Interviewer: The starting design is a nanobody against a DUF2087 domain-containing protein from an unclassified Clostridium.

The target sequence is: MKNDYKVTEKERENVLRGCFRLEGGLKLKSFPVKEKKKIIVLEIIANEFNPSNTYSEKEINEIIKNISDDYVFIRRCLIEYGFLDRTRNGSDYWVKKR

The nanobody sequence is: QVQLVESGGGLVQAGDSLTLSCAASGRTSIIKAMGWFRQHPGKEREFVASIILNNGDTYYADSVKGRFTISRDDVKNMVYLQMNSLKPEDTAVYYCAAGLAGIVTSLTEVYDYWGQGTQVTVSS

Predicted complex (target, then binder):
């Protein structure tokens, strides 16, 4: 699914400027409605995680809270779109290999 | 605060190689991406390359792809730019930049800290 999208640098820059506030760190202004833009937003957020780490749900929430107040929604999207994975009971999260 | 210091610039001939280094000091734990920009005489800064420190993802300007390589040393808080097959048009002041977001991009507003620059001159 996500591997079927070609993302140009111009498209990525448009999402960065339109959906994020960039000064002083990464802040999400608005979550887009178009699917390709959602994927770009989620990819940008996913890069805030270290692929060598395993995270608790609380740790994931704290990282996402720095980016967006709507952290439960963003966390669910990161799982749904395949950027993060977790155990069935939600005890551990990690960056899904691409 | 974060301080960035570039080194490794100099005068070389076309076809030569050169390695630039960028040392980060201060509160380096907040840095999530680093990159290189360059400024030709009389022109605005242009993007060269960047790397996300957490995962090693890189991004290159088309004009340097295949010739330049960005890399990192997390232990030393260093980022390097290996420049091969240098051309006279690579002559510029090269700036190290660091950002608080884990993004590889040519957008300068993502980079919150900048070095003072190091001169690279490539003669014919």
């Amino acid at each position: 699914m996500k591997n079927d999208y070609k993302v140009t640098e111009k498209e990525r820059e448009n999402v960065l400027r339109g959906c994020f506030r960039l000064e002083g760190g990464l802040k999400l202004k608005s979550f887009p409605v178009k699917e390709k833009k959602k994927i770009i937003v989620l990819e940008i957020i996913a890069n805030e995680f270290n692929p060598s780490n395993t995270y608790s749900e609380k740790e994931i929430n704290e990282i996402i809270k720095n980016i967006s107040d709507d952290y439960v929604f963003i966390r669910r999207c990161l799982i749904e779109y395949g950027f993060l994975d977790r155990t069935r009971n939600g005890s551990d999260y990690w960056v899904k290999k691409r | 605060q974060v301080q960035l210091v570039e080194s490794g610039g100099g005068l070389v001939q076309a076809g030569d190689s050169l390695t630039l280094s960028c040392a980060a000091s201060g509160r380096t734990s907040i840095i999530k991406a680093m990159g290189w920009f360059r400024q030709h005489p009389g022109k605005e800064r242009e993007f060269v390359a960047s790397i996300i420190l957490n995962n090693g993802d890189t991004y290159y300007a088309d004009s340097v792809k295949g010739r330049f390589t960005i890399s990192r040393d997390d232990v030393k808080n260093m980022v390097y730019l290996q420049m091969n097959s240098l051309k006279p048009e690579d002559t510029a002041v090269y700036y190290c930049a660091a950002g608080l977001a884990g993004i590889v991009t040519s957008l300068t507003e993502v980079y919150d800290y900048w070095g003072q620059g190091t001169q690279v001159t490539v003669s014919s």

Numbering is sequential along each chain, not an antibody scheme. How does the nanobody sit?

Designer: Its CDR3 lays I103, L107 and V110 across a hydrophobic target patch of L16, L22, L26 and I44. CDR2 meets target N47 through P51, and K32 in CDR1 forms a salt bridge with target E48. All structures and binding effects here are computed, so experiments could disagree.

Interviewer: The first step is L100F/V110P/D112Y. Binder L100 and D112 contact target G24, and V110 rests on target L22. What happens?

Designer: Predicted affinity falls sharply, and no reliable pose emerges. Larger rings may crowd the target loop, or proline may distort CDR3.

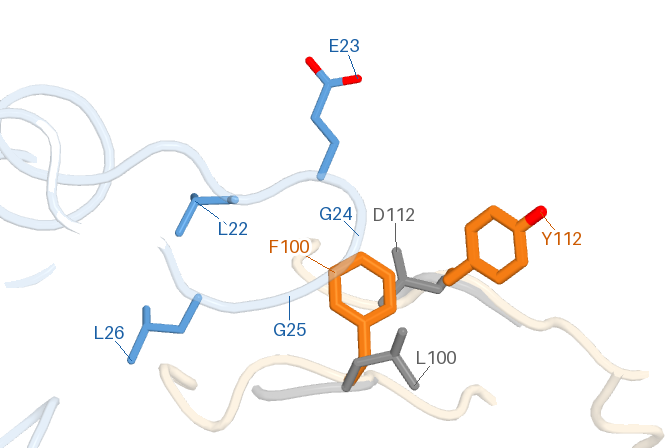
D112Y and L100F overlaid on the earlier pose near target L22 to L26, with old side chains gray, new ones orange and target residues blue. Each close-up shows one of several predicted models, with close polar atoms joined by dashes; only those that persist from model to model count as bonds in the text.

Interviewer: What about I52T/T105Y? I52 lies against target N47, and T105 hydrogen-bonds to target E9.

Designer: Predicted binding is greatly reduced, with no dependable placement. Tyrosine may be too large to sit against the target helix.

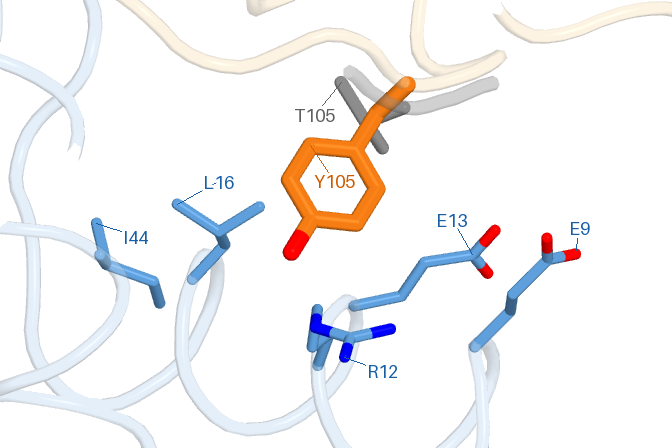
T105Y beside target E9, R12, E13 and L16.

Interviewer: And D57T/A101T/V110T? D57 grazes target N47, while A101 and V110 touch target L26 and L22.

Designer: It is predicted to be strongly deleterious. The pose is uncertain, but hydroxyl groups plausibly suit those leucines poorly.

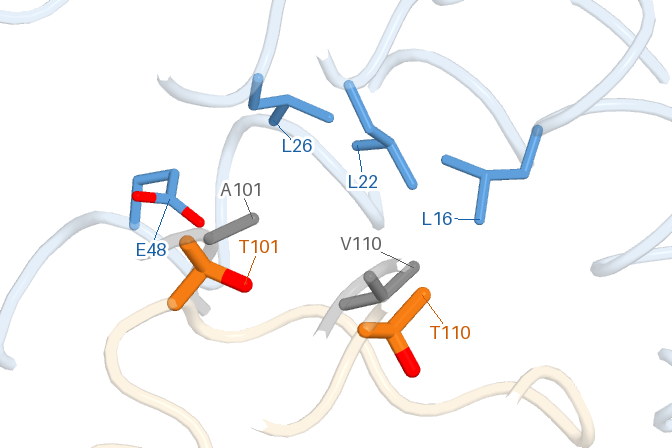
A101T and V110T near target L16, L22 and L26.

Interviewer: Next is I52N/D57N/L107Y. The first two sit by target N47, and L107 covers target E13, L16 and R17.

Designer: Predicted affinity rises, and this becomes the template, the design that later changes build on. N52 hydrogen-bonds to the backbone of target N47, as N54 now does, and Y107 extends to target L22. These gains may outweigh losses that include the salt bridge from E109 to target R17.

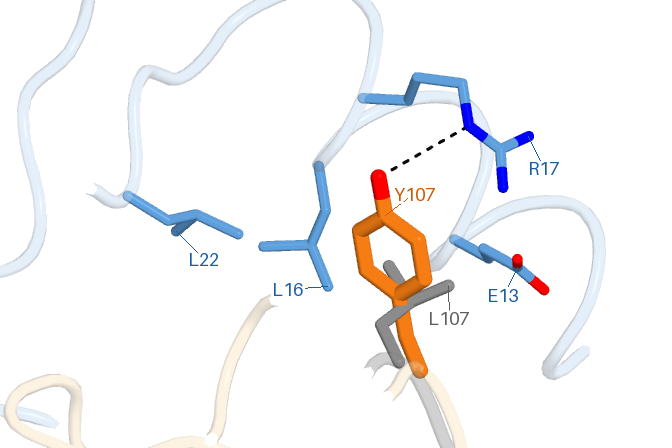
L107Y among target E13, L16, R17 and L22.

Interviewer: How does K32N/N55W/E109V fare? K32 and E109 now only brush the target, while N55 hydrogen-bonds to target N47 and touches P51.

Designer: Predicted affinity is far lower, without a credible pose. Trading a hydrogen-bonding amide for bulky tryptophan could contribute.

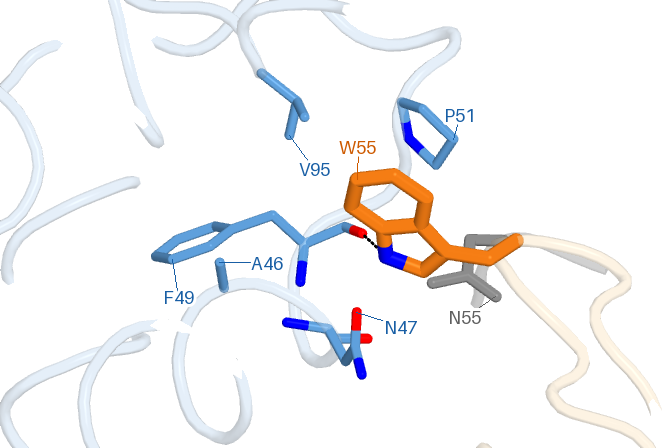
N55W near target A46, N47, F49 and P51.

Interviewer: Then A101V/Y107N? A101 touches target L26, and Y107 spans target E13, L16, R17 and L22.

Designer: Predicted binding is reduced. V101 adds contact with target G25, but N107 offers only a hydrogen bond to target E13. Losing the ring's broad coverage probably costs more than these supply.

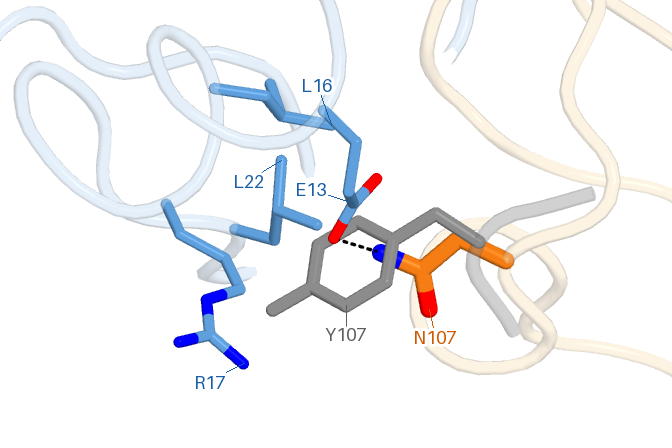
Y107N beside target E13, L16, R17 and L22.

Interviewer: What of N57I/Y59V/V104P? Y59 leans on target E9, while N57 and V104 skim target N47 and E9.

Designer: This is predicted to be deleterious. Those contacts persist, and N52 even gains a hydrogen bond to target N47, so the contacts don't explain it.

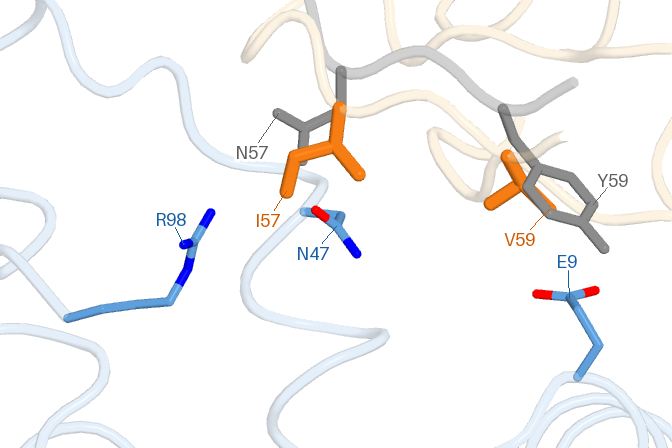
Y59V and N57I near target E9 and N47.

Interviewer: N54F/N55I/Y59V replaces that tyrosine again, along with asparagines that hydrogen-bond at target N47 and E48. The result?

Designer: Predicted affinity falls steeply. F54 and I55 rest against target N50 and P51 without those hydrogen bonds, and V59 hardly reaches target E9. Removing both polar anchors together is a likely cost.

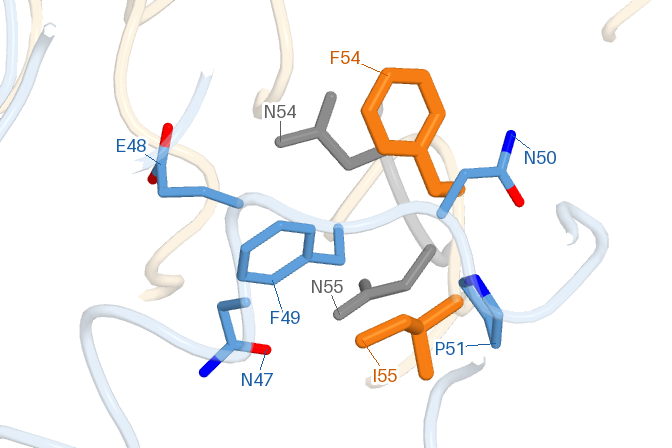
N54F and N55I along target N47 to P51.

Interviewer: And L100F/G102N/Y107F? L100 touches target G24, the G102 backbone bonds to target E48, and Y107 lies over target L16 and its neighbours.

Designer: Predicted binding is much reduced, and the pose is unresolved. The loop may lack room for asparagine at 102, though no change is isolated.

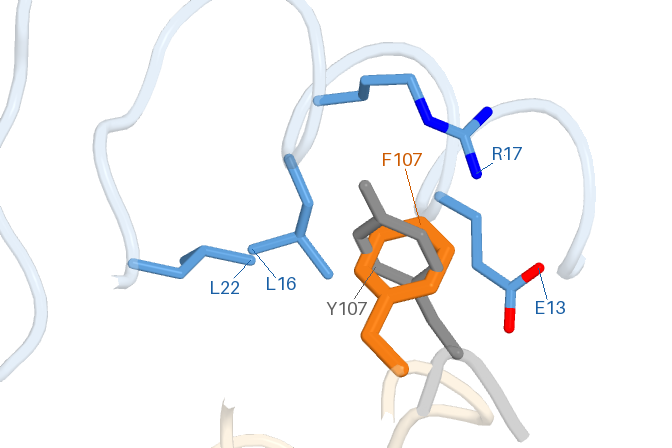
Y107F against target E13, L16, R17 and L22.

Interviewer: Next, N54K/S106I. N54 bonds to the backbone of target N47 and E48, and S106 scarcely meets target E9.

Designer: The pair is predicted to be highly deleterious. Lost backbone bonds may matter, but with no trustworthy pose the cause stays open.

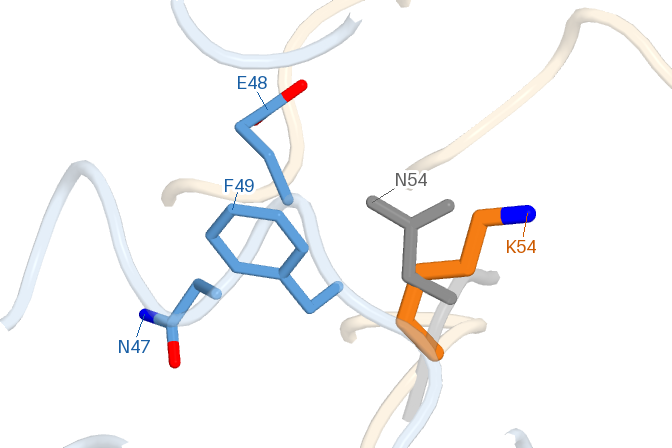
N54K beside target N47, E48 and F49.

Interviewer: What about N54F/L100R/G102A, where N54 and G102 bond to target E48 and L100 touches target G24?

Designer: Predicted affinity is lower. F54 covers target E48 through N50 and A102 keeps the backbone bond, but R100 leaves target G24. Binder N52, N55 and A101 also lose contacts, suggesting a poorer overall fit.

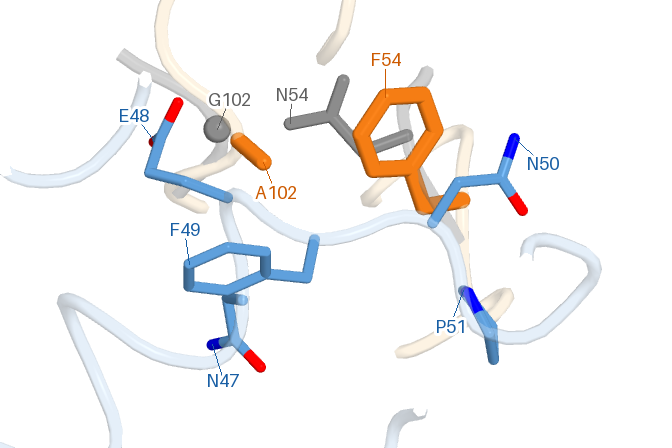
N54F and G102A near target N47 to P51.

Interviewer: Then K32Y/N55L/A101K? The old residues meet target E48 lightly, N47 and P51, and L26, respectively.

Designer: Predicted affinity falls a long way, with no settled pose. Leucine cannot reproduce the N55 side-chain hydrogen bond, and lysine probably suits target L26 poorly.

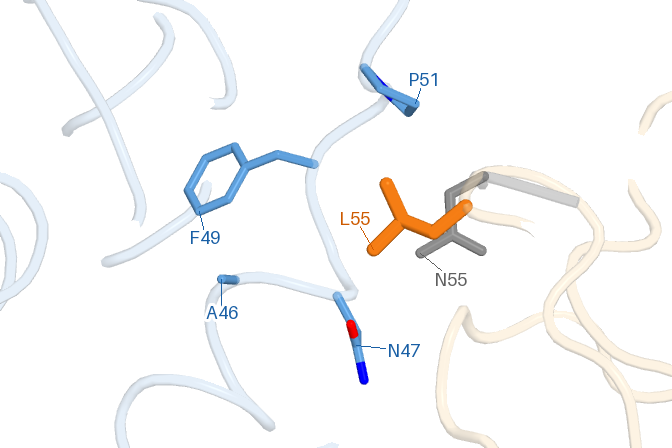
N55L near target A46, N47, F49 and P51.

Interviewer: How about L100R/Y107I/V110L? L100 meets target G24, and Y107 covers target L16 and L22, which V110 only brushes.

Designer: Predicted binding is essentially unchanged, so the template stays. R100 still touches target G24. I107 loses target L22 while L110 settles onto it and L16, so one change may offset the other.

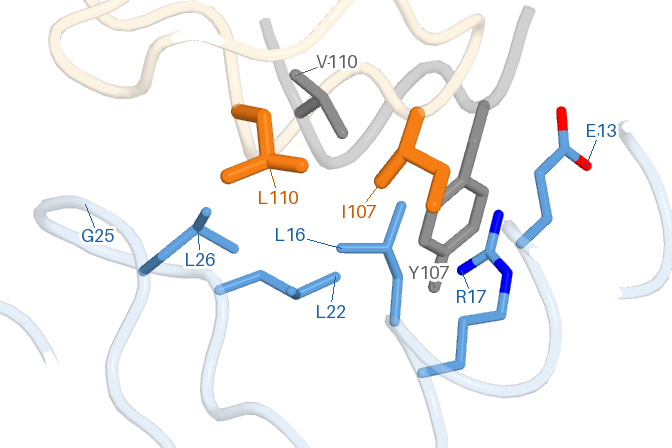
Y107I and V110L around target L16, R17 and L22.

Interviewer: And N52Q/G102R/Y107D? N52 and G102 hydrogen-bond to target N47 and E48, and Y107 lies across target E13 and the leucines.

Designer: Predicted affinity is much lower, and no clear arrangement emerges. Aspartate could repel target E13, and arginine may not fit where glycine sits.

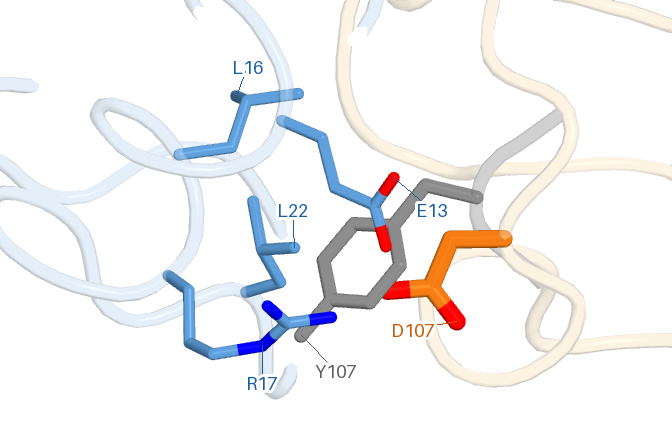
Y107D overlaid on the earlier pose beside target E13, L16, R17 and L22.

Interviewer: What does S106K/E109F do? The old residues only graze target E9 and L22.

Designer: It is predicted to be beneficial and becomes the template. F109 takes over target L16, R17 and L22 from Y107, which now hydrogen-bonds to target E13. K106 has no persistent partner. The new ring's packing may help, as may positive charge near the acidic target helix.

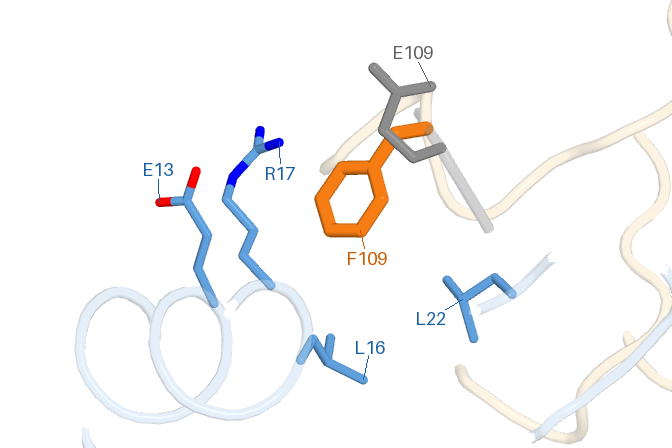
E109F near target E13, L16, R17 and L22.

Interviewer: Next is K106S/V110L. K106 lacks a steady contact, and V110 skims target L16 and L22.

Designer: Predicted binding is severely reduced, with no reliable pose. Since V110L appears in the earlier neutral step, the lysine may matter more than its contacts suggest.

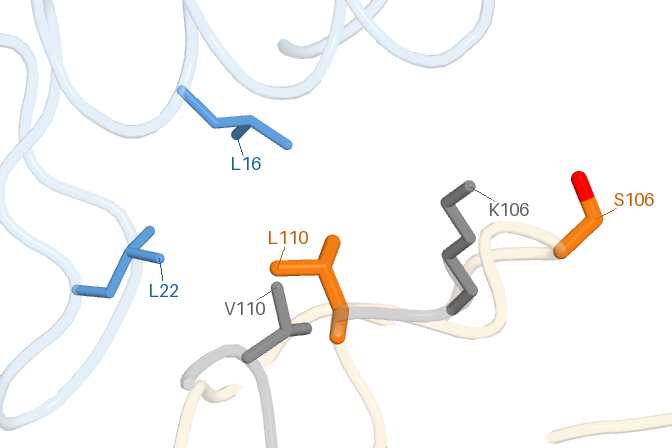
V110L and K106S with target L16 and L22.

Interviewer: And N54F/K106S? This pairs the same reversion with replacing N54, which bonds to the target N47 backbone and touches E48.

Designer: Predicted affinity again falls sharply. F54 lies against target E48 and N50 without that bond, and S106 grazes target E9. Both steps remove the lysine, which points to its charge without isolating it.

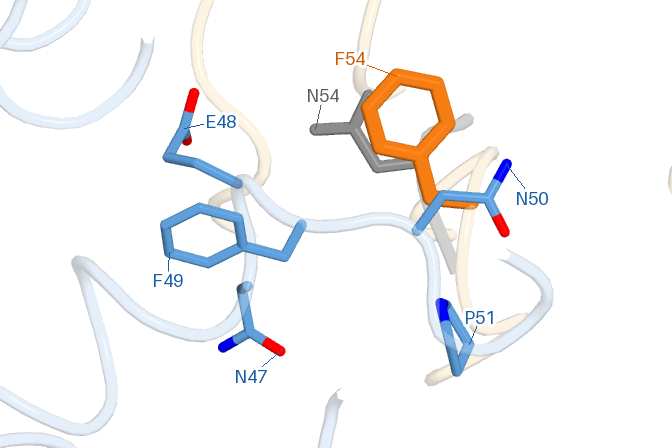
N54F alongside target N47 to P51.

Interviewer: What about N54F/F109E/V110L? N54 bonds to target N47, F109 covers target L16, R17 and L22, and V110 brushes those leucines.

Designer: Predicted binding is improved, giving a new template with a shifted pose. F54 lies along target E48, F49 and N50, E109 touches target L22, and L110 reaches target L22, G25 and L26. N57 gains a hydrogen bond to target N47. The larger side chains at 54 and 110 seem to pay off in this combination, perhaps because K106 stays.

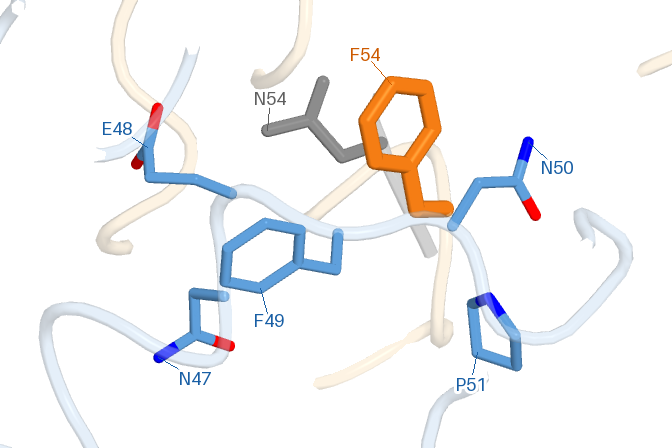
N54F with target N47, E48, F49, N50 and P51.

Interviewer: Then N55R/Y59R/I103L? N55 bonds to target N47, Y59 contacts target E9 and E13, and I103 sits on target L26 and I44.

Designer: Predicted affinity is lower. R55 bonds to the backbone of target A46 and F49, and R59 forms salt bridges with target E9 and E13. However, L103 trades target L26 for L16, N57 loses its hydrogen bond, and binder K65 loses its salt bridge with target E9. The new interactions may not repay those losses.

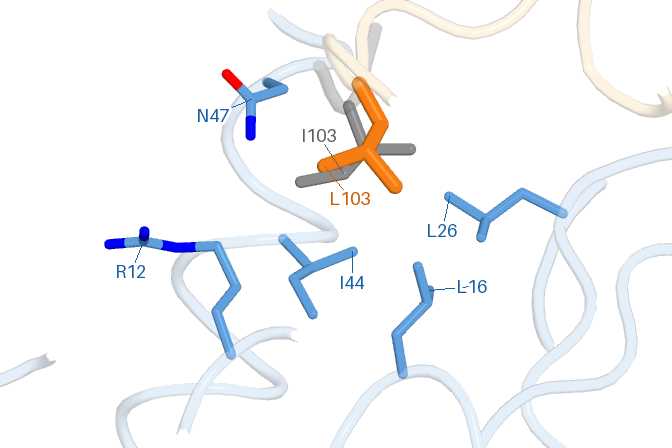
I103L among target L16, L26 and I44.

Interviewer: Which design comes out best overall?

Designer: The template carrying I52N/N54F/D57N/S106K/L107Y/V110L, whose predicted affinity is far higher than the starting design's and whose interface is confidently modelled.

Its sequence is: QVQLVESGGGLVQAGDSLTLSCAASGRTSIIKAMGWFRQHPGKEREFVASINLFNGNTYYADSVKGRFTISRDDVKNMVYLQMNSLKPEDTAVYYCAAGLAGIVTKYTELYDYWGQGTQVTVSS

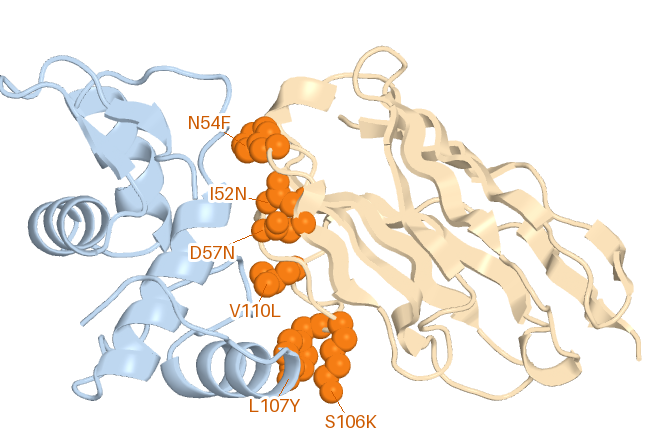
The final complex, with the target pale blue, the binder pale orange and side chains that differ from the start as orange spheres.

Interviewer: So what does this target want from a binder?

Designer: The predictions favor hydrophobic cover for target L16, L22, L26 and I44, supplied by a small A101 and the larger I103, Y107 and L110. Around target N47 they favor hydrogen-bonding asparagines at binder 52, 55 and 57. Target E48 pairs with binder K32 and the G102 backbone, while acidic target E9 and E13 suit binder K65, Y59 and K106, which in this design forms a salt bridge with target E13.

An aromatic ring at binder 54 is favored only alongside K106 and L110. The predictions disfavor combinations that replace N55, enlarge G102, put a short polar residue at 107 or remove K106. Every step combines changes, so these preferences for individual positions remain inferences.